# Exploring mutations in a minibinder for MutT

The target is the bacterial 8-oxo-dGTP pyrophosphatase MutT, of the NUDIX family.

Target sequence: MAKDPTRTEQAERRQVAALPWRHGAGGVEILLVTSRETRRWVTPKGGRMSGKTDAEAAAQEALEEAGIEGVVSDKPIGTFRYLKVLKRRASRWCVVSLYGLEVTAEHGDWQERDERERVWVSREEAASRVDEPDLKALIASFDP

Starting binder sequence: QLGLSPAELEAAVIRRMQQFLRQRFGDDEETDGVVYAFTVAQYEAAKQAFLNGEPINEDVPIEILDPEDADLLQ

Predicted complex (target, then binder):
């Protein structure tokens, strides 16, 4: 297999995320968590895991970050991406595969409870709160 | 567009974004390991500014990644 001879190629990083959801009285509800440092509303997200499918890794991140368990879809809803940059040398596009996770249990104590808030909101409010435009679109069009 | 391949354009835009980060968050070595996250929209705005010969908007909100999420770039 030949590499692109033009140079300066940056490998994308692959990540996984869960979109936790439930049936609420007013329709589909989405669970969001805050990021630890900047306190922005995000989906549970992390790296791929050796020995797990990407769907299983997404479910594991939801357990660790949001204290929830559920039934994760076997196919992603879609992807969203963002760019990681260090101010001098490295940069990497991160492509995040988003998996629907129908929540069946919420724990009152979990690994990252002291570092993150978690909230149930409408699908429309969830799309409003997250920052990434492609994630907003995935949430807004989500129809389980 | 300016005779740049897509990869060359992206690299130039990212270099401009790195200059912007150094100006806004400091050029000292102690923060060289800090990882910044740009949304696609922020990247596209930076790309458009680059193509127009304009500076990146000084007021753009930029996320600094949590250490766990900063696992990356080796």
């Amino acid at each position: 297999m030949a590499k692109d001879p033009t140079r300066t190629e940056q490998a994308e990083r692959r990540q996984v995320a869960a979109l936790p959801w439930r049936h609420g009285a007013g329709g589909v509800e989405i669970l969001l968590v805050t990021s630890r440092e900047t306190r922005r509303w995000v989906t549970p997200k992390g790296g791929r895991m050796s020995g797990k499918t990407d769907a299983e890794a997404a479910a594991q991140e939801a357990l660790e970050e949001a204290g929830i368990e559920g039934v994760v879809s076997d196919k992603p809803i879609g992807t969203f991406r963002y760019l990681k940059v260090l101010k001098r040398r490295a940069s990497r596009w991160c492509v995040v595969s988003l998996y629907g996770l129908e929540v069946t249990a919420e724990h009152g104590d979990w690994q990252e409870r002291d570092e993150r808030e978690r909230v149930w909101v409408s699908r429309e409010e969830a799309a409003s709160r997250v920052d990434e435009p492609d994630l907003k679109a995935l949430i807004a069009s989500f129809d389980p | 567009q300016l005779g740049l391949s897509p990869a060359e354009l992206e690299a130039a835009v990212i270099r401009r974004m790195q200059q912007f980060l150094r100006q806004r968050f400091g050029d000292d070595e102690e923060t060289d390991g800090v990882v910044y996250a740009f949304t696609v929209a922020q990247y596209e705005a930076a790309k458009q500014a680059f193509l127009n010969g304009e500076p990146i908007n000084e007021d753009v909100p930029i996320e600094i990644l949590d250490p766990e999420d900063a696992d990356l770039l080796q």

All structures and changes in binding described here are computed predictions, and none has been checked by measurement.

## Mutant 1

What does leucine in place of Val34, in the binder's first strand, do?

Prediction: The calculation is essentially indifferent, and the starting design remains the current lead. Either side chain only grazes target Val85 and Leu86, so the extra carbon probably finds little to grip.

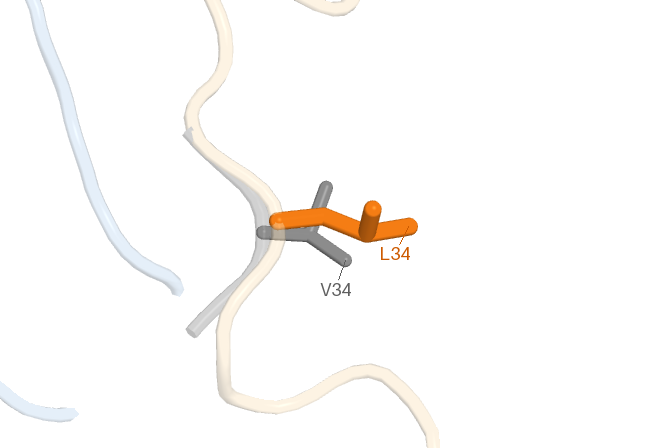
Leucine in place of Val34, with no target residue near enough to draw; close-ups show old side chains in gray, new ones in orange and target residues in blue. Only one of the repeated predictions is pictured each time, with dashes for its possible hydrogen bonds; the discussion ignores those that don't recur across predictions.

## Mutant 2

What about serine in place of Ala11 and glutamate in place of Ile14, both in the first helix, with glutamate in place of loop residue Asp28?

Prediction: The combination is strongly disfavored by the calculation, and no reliable complex emerges. In the current lead, Ile14 rests against target Leu83 and Ser91, Asp28's backbone hydrogen-bonds to target Lys87, and Ala11 makes no lasting contact. A charge beside Leu83 is a plausible cause, though untested alone.

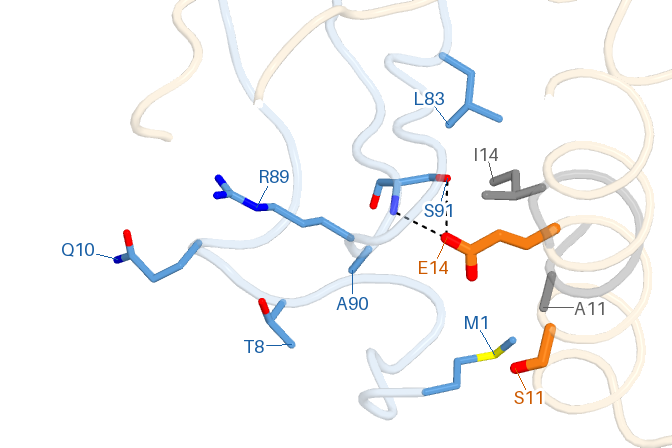
Glutamate in place of Ile14 and serine in place of Ala11, with target residues including Leu83 and Ser91.

## Mutant 3

How does the binder fare with serine in place of strand residue Phe38 and glutamate in place of loop residue Asp71?

Prediction: This pair is computed to be very unfavorable, leaving no dependable binding arrangement. Phe38 pairs backbones with target Leu83 and covers Val85, while Asp71's backbone hydrogen-bonds to target Lys84. Losing the aromatic ring seems the larger disturbance, but the mutations are not separated.

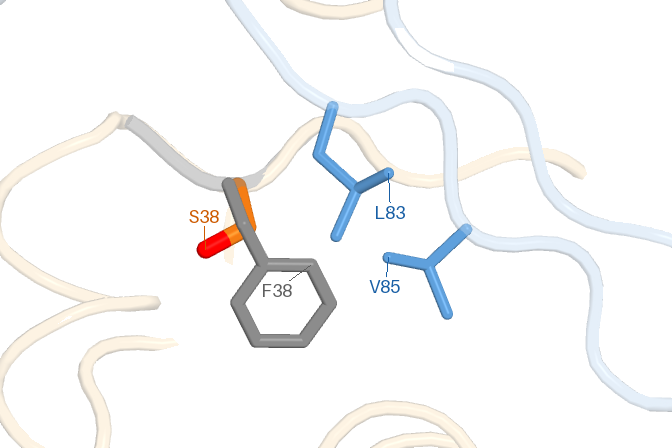
Serine in place of Phe38, with target Leu83 and Val85.

## Mutant 4

Does aspartate in place of Glu63, in the second strand, matter?

Prediction: The computed result is about even, so the current lead stands. The shorter acid keeps the salt bridge to target Arg40 and trades packing against it for a hydrogen bond to target Thr38. Either length appears acceptable.

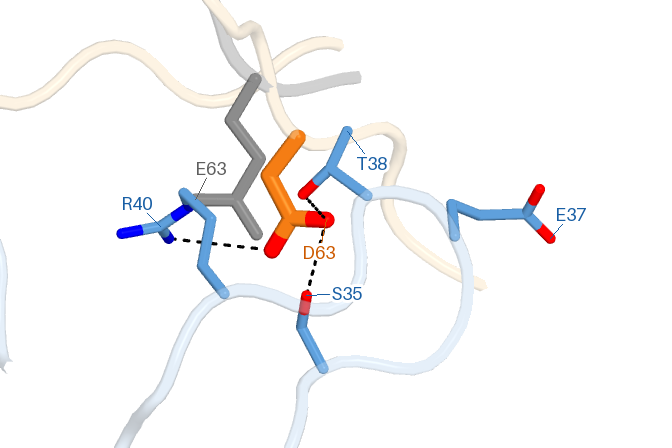
Aspartate in place of Glu63, with target Ser35, Glu37, Thr38 and Arg40.

## Mutant 5

What follows from glutamate in place of Ala41, in the third helix, and phenylalanine in place of Pro61, in the second strand?

Prediction: The calculation favors this mutant, and it becomes the current lead. Glu41 leans on target Pro133, which alanine scarcely reached. Phe61 lies against target Arg40, where proline had no stable contact. Aromatic rings suit arginine's flat, charged group, though either mutation could contribute.

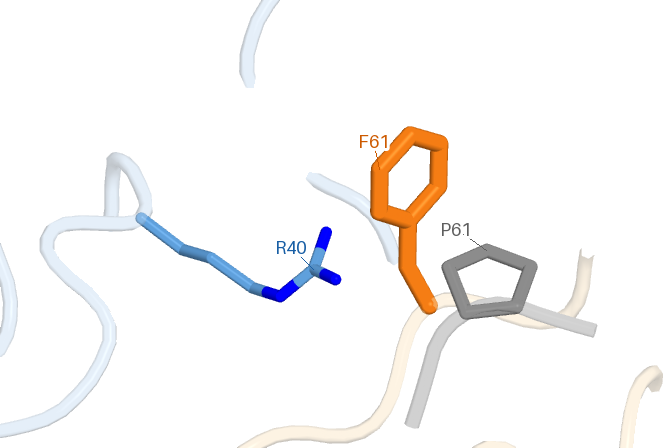
Phenylalanine in place of Pro61, with target Arg40.

## Mutant 6

What happens with aspartate in place of Ala37, in the first strand, and proline in place of Ile64, in the second?

Prediction: Together they are computed to be unfavorable and are dropped. Asp37 stays against target Tyr82 and adds a salt bridge to Lys84. However, Pro64 gives up isoleucine's contacts with target Glu37 and Thr38, and binder Phe61 leaves target Arg40. These losses may outweigh the new charge pair.

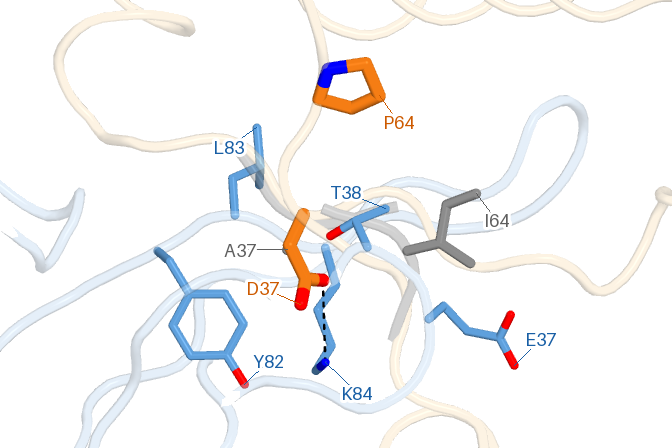
Aspartate in place of Ala37 and proline in place of Ile64, with target Glu37, Thr38, Tyr82, Leu83 and Lys84.

## Mutant 7

And proline in place of Ile64 on its own?

Prediction: This is computed to be roughly neutral, and the current lead is unchanged. The binder shifts, setting Pro64 against target Arg36 and Glu37. Binder Asp69 and Asp71 gain salt bridges to target Lys84 and Arg13, respectively, while other packing is lost. Proline alone therefore does not explain mutant 6.

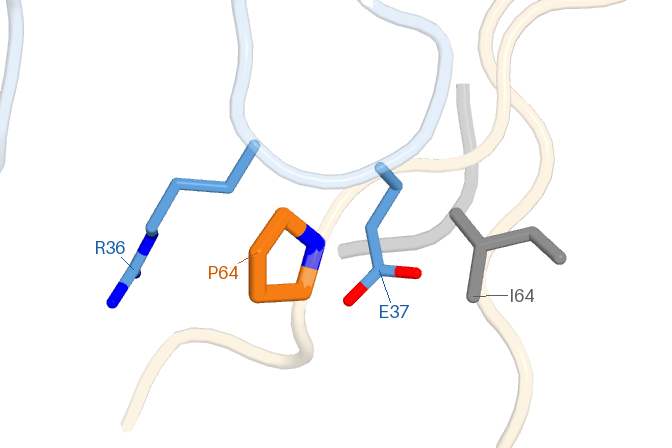
Proline in place of Ile64, with target Arg36 and Glu37 and the old binder overlaid on the new pose.

## Mutant 8

What is the effect of threonine in place of Val40, in the third helix?

Prediction: The mutation is favored by the calculation and joins the current lead. Both side chains nestle against target Arg81 and Trp93, so the contacts do not explain the gain. Threonine keeps valine's shape, and its hydroxyl may better suit the arginine's polar surroundings.

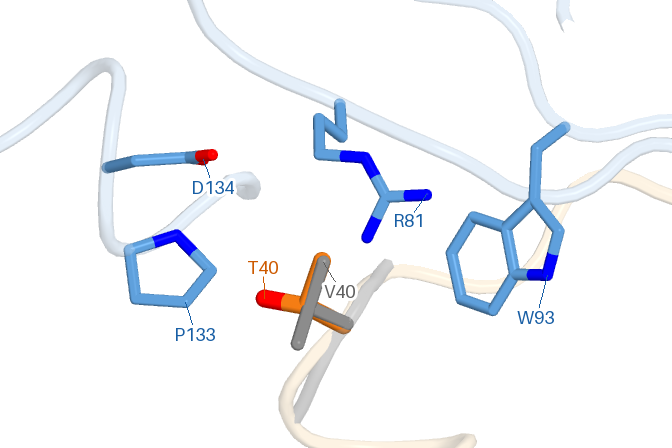
Threonine in place of Val40, with target Arg81, Trp93, Pro133 and Asp134.

## Mutant 9

What of aspartate in place of Ala37, paired with glutamate in place of Ala45 in the third helix?

Prediction: The calculation disfavors the pair, and neither is kept. Asp37 again forms a salt bridge to target Lys84, while position 45 stays clear of the target. As in mutant 6, binder Phe61 loses target Arg40 and binder Asp28 loses target Lys87, hinting that the shared aspartate disturbs the fit.

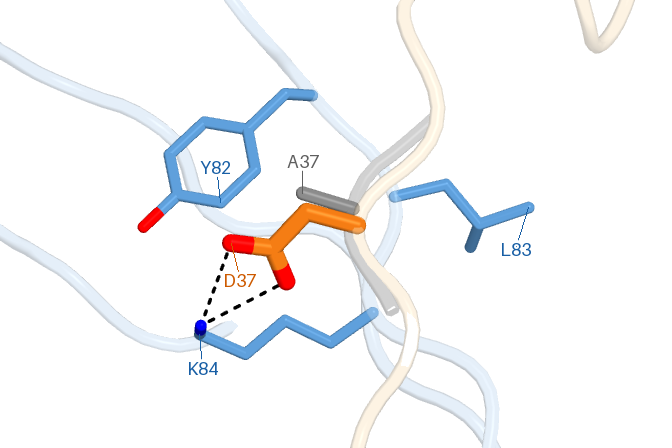
Aspartate in place of Ala37, with target Tyr82, Leu83 and Lys84.

## Mutant 10

How does asparagine in place of Thr39, at the end of the first strand, compare?

Prediction: It is computed to be highly unfavorable. Threonine fits against target Asp131 and Glu132, whereas asparagine only brushes Pro133 and Asp134. The binder moves, and its Met17 and Gln18 lose contacts with target Leu83 and Leu86, respectively. Threonine's branched, strand-friendly shape may help hold the alignment.

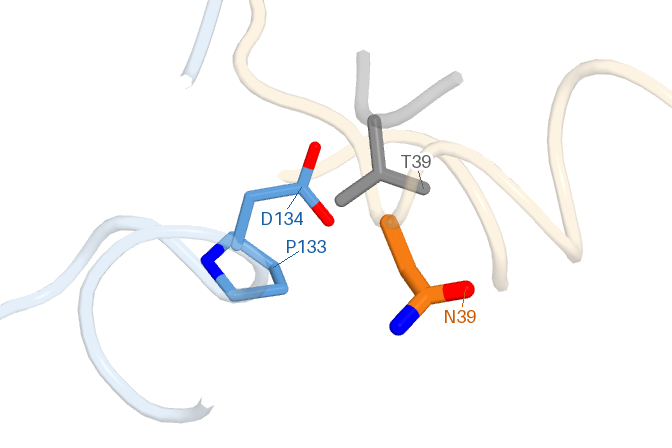
Asparagine in place of Thr39, with target Pro133 and Asp134 and the old binder overlaid on the new pose.

## Mutant 11

What results from tyrosine in place of Gln18 in the first helix, Thr31 in the second and Leu73 in the tail?

Prediction: The trio is heavily disfavored by the calculation, which finds no trustworthy pose. Gln18 sits against target Val85, Lys87 and Arg88 and hydrogen-bonds to Leu86's backbone. Thr31 hydrogen-bonds to target Lys87, while Leu73 is peripheral. Large rings may crowd this target loop, but no single mutation can be blamed.

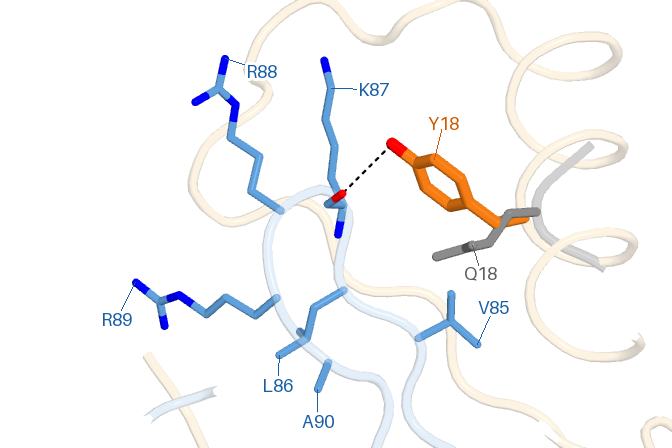
Tyrosine in place of Gln18, with target Val85 through Ala90.

## Mutant 12

How about serine in place of Ala11, isoleucine in place of Leu21, both in the first helix, and serine in place of tail residue Leu72?

Prediction: The set is computed to be unfavorable and is discarded. Ile21 preserves contact with target Val85 and Lys87, and position 11 had little to lose. Ser72 abandons leucine's seat among target Lys84, Leu86, Ala90 and Arg92, making lost hydrophobic packing the likeliest explanation.

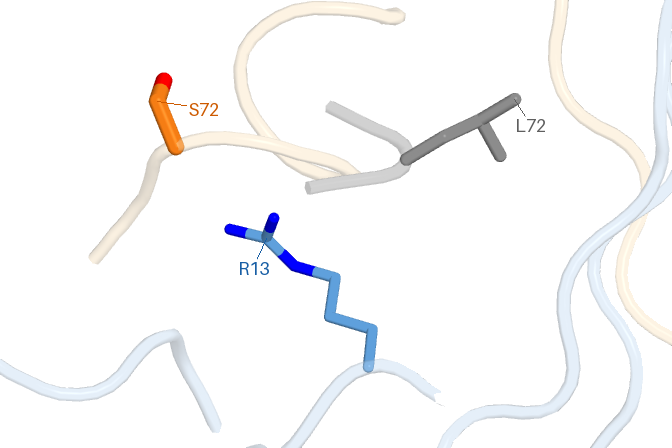
Serine in place of Leu72, with target Arg13 and the old binder overlaid on the new pose.

## Mutant 13

What does leucine in place of Val35, in the first strand, bring?

Prediction: This mutation is disfavored by the calculation, so valine stays. Leucine still touches target Lys84 and Leu86, but the backbones of binder Asp69 and Asp71 lose their hydrogen bonds to Lys84. The longer side chain may nudge the tail away.

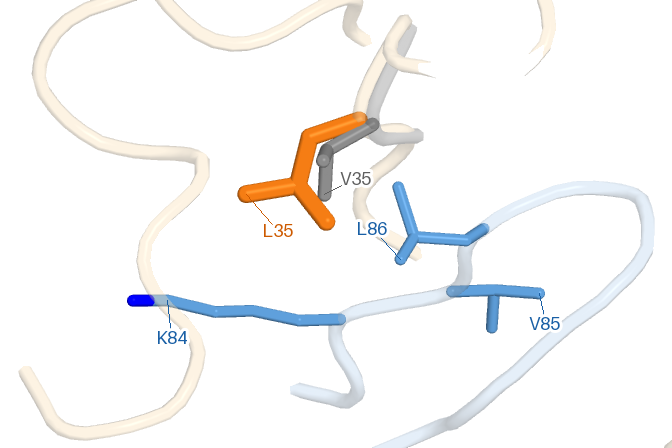
Leucine in place of Val35, with target Lys84, Val85 and Leu86.

## Mutant 14

What happens with tryptophan in place of Leu21?

Prediction: The computed effect is severely unfavorable, with no convincing complex. Leucine, like isoleucine in mutant 12, fits against target Val85 and Lys87. Tryptophan's double ring probably exceeds the available space.

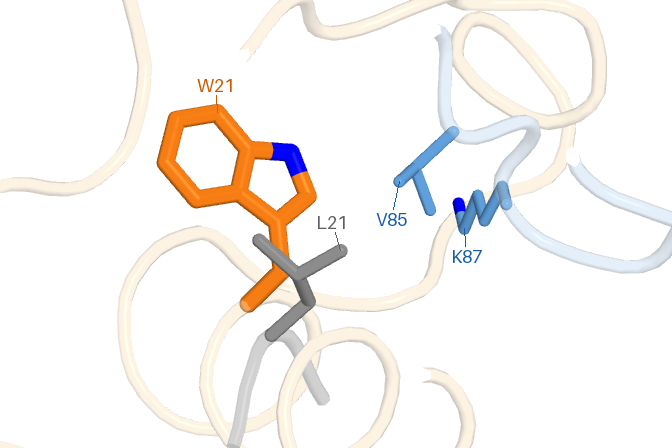
Tryptophan in place of Leu21, with target Val85 and Lys87.

## Mutant 15

Does threonine in place of Glu41 make a difference?

Prediction: The calculation shows no clear preference, and glutamate is retained. Threonine only skims target Pro133, suggesting that close packing there contributes little.

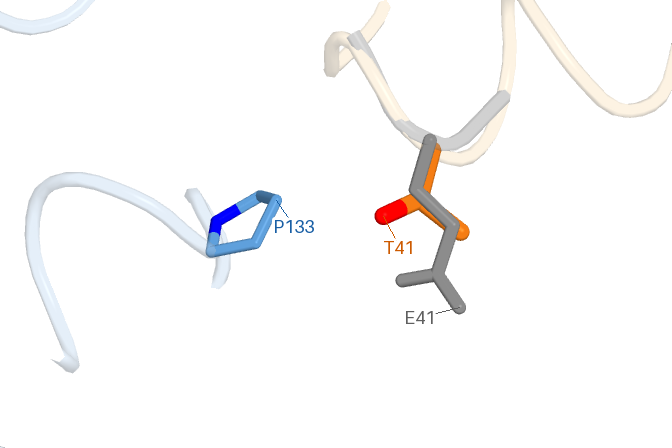
Threonine in place of Glu41, with target Pro133.

## Mutant 16

What comes of glutamate in place of Gln18?

Prediction: The swap is computed to be markedly unfavorable. Glutamate hydrogen-bonds to target Ser91 but loses glutamine's packing and its bond to the Leu86 backbone. Despite nearby positive charges, this site seems to need a slim hydrogen-bond donor: charged glutamate cannot donate, and mutant 11's tyrosine is bulky.

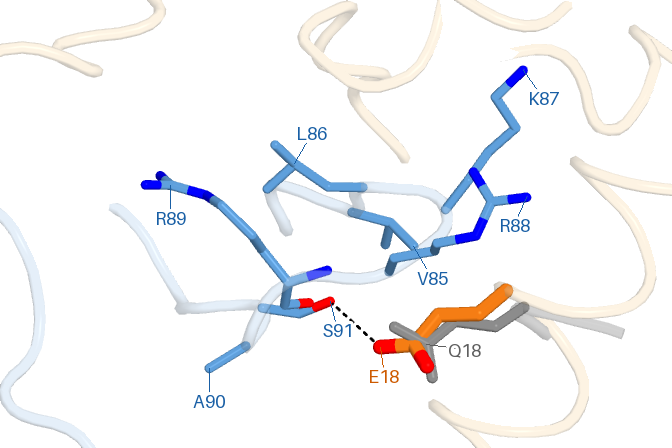
Glutamate in place of Gln18, with target Val85 through Ser91.

## Mutant 17

What about tyrosine in place of Val34, aspartate in place of Ala37 and proline in place of Ile64?

Prediction: This combination is favored by the calculation and becomes the current lead. The binder shifts: Tyr34 reaches target Glu37, Asp37 forms its salt bridge to target Lys84, and Pro64 meets target Arg36. Binder Phe61 gains target Asp131, although some contacts with target Lys87 and Arg88 disappear. Relative to mutant 6, both Tyr34 and Thr40 are new, so the reversal may reflect cooperation and cannot be credited to tyrosine alone.

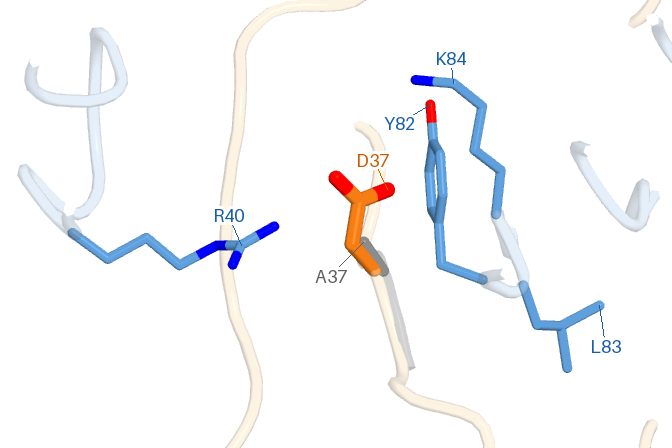
Aspartate in place of Ala37, with target Arg40, Tyr82, Leu83 and Lys84.

## What the target wants from a binder

Mutant 17 is the best design overall, computed to be far more favorable than the start, with a confidently modelled interface. It carries Tyr34, Asp37, Thr40, Glu41, Phe61 and Pro64.

Final binder sequence: QLGLSPAELEAAVIRRMQQFLRQRFGDDEETDGYVYDFTTEQYEAAKQAFLNGEPINEDVFIEPLDPEDADLLQ

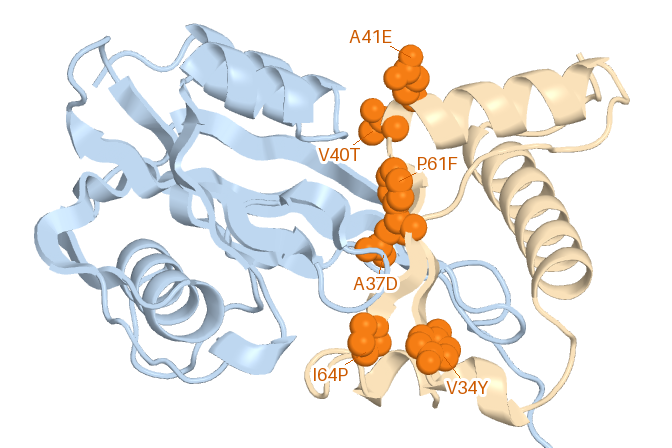
The final complex, with the target in pale blue, the binder in pale orange and side chains that differ from the start as orange spheres.

The predictions favor a binder strand whose Tyr36 and Phe38 pair backbones with target Val85 and Leu83. Around it, they favor compact Val35, threonines at 39 and 40, a leucine-sized side chain at 21 and a neutral amide at 18. Hydrophobic Ile14, Phe38 and Leu72, and aromatic Phe61 by target Arg40, also appear useful, although each is tested only alongside other mutations. Positions 41 and 63 tolerate the alternatives tried.

The calculations argue against extra bulk at binder positions 21 and 35, asparagine at 39, and exchanging glutamine's hydrogen-bond donor at 18 for a charge. An added salt bridge is no guarantee: Asp37 is favored only in the design that also carries Tyr34, Thr40 and Pro64.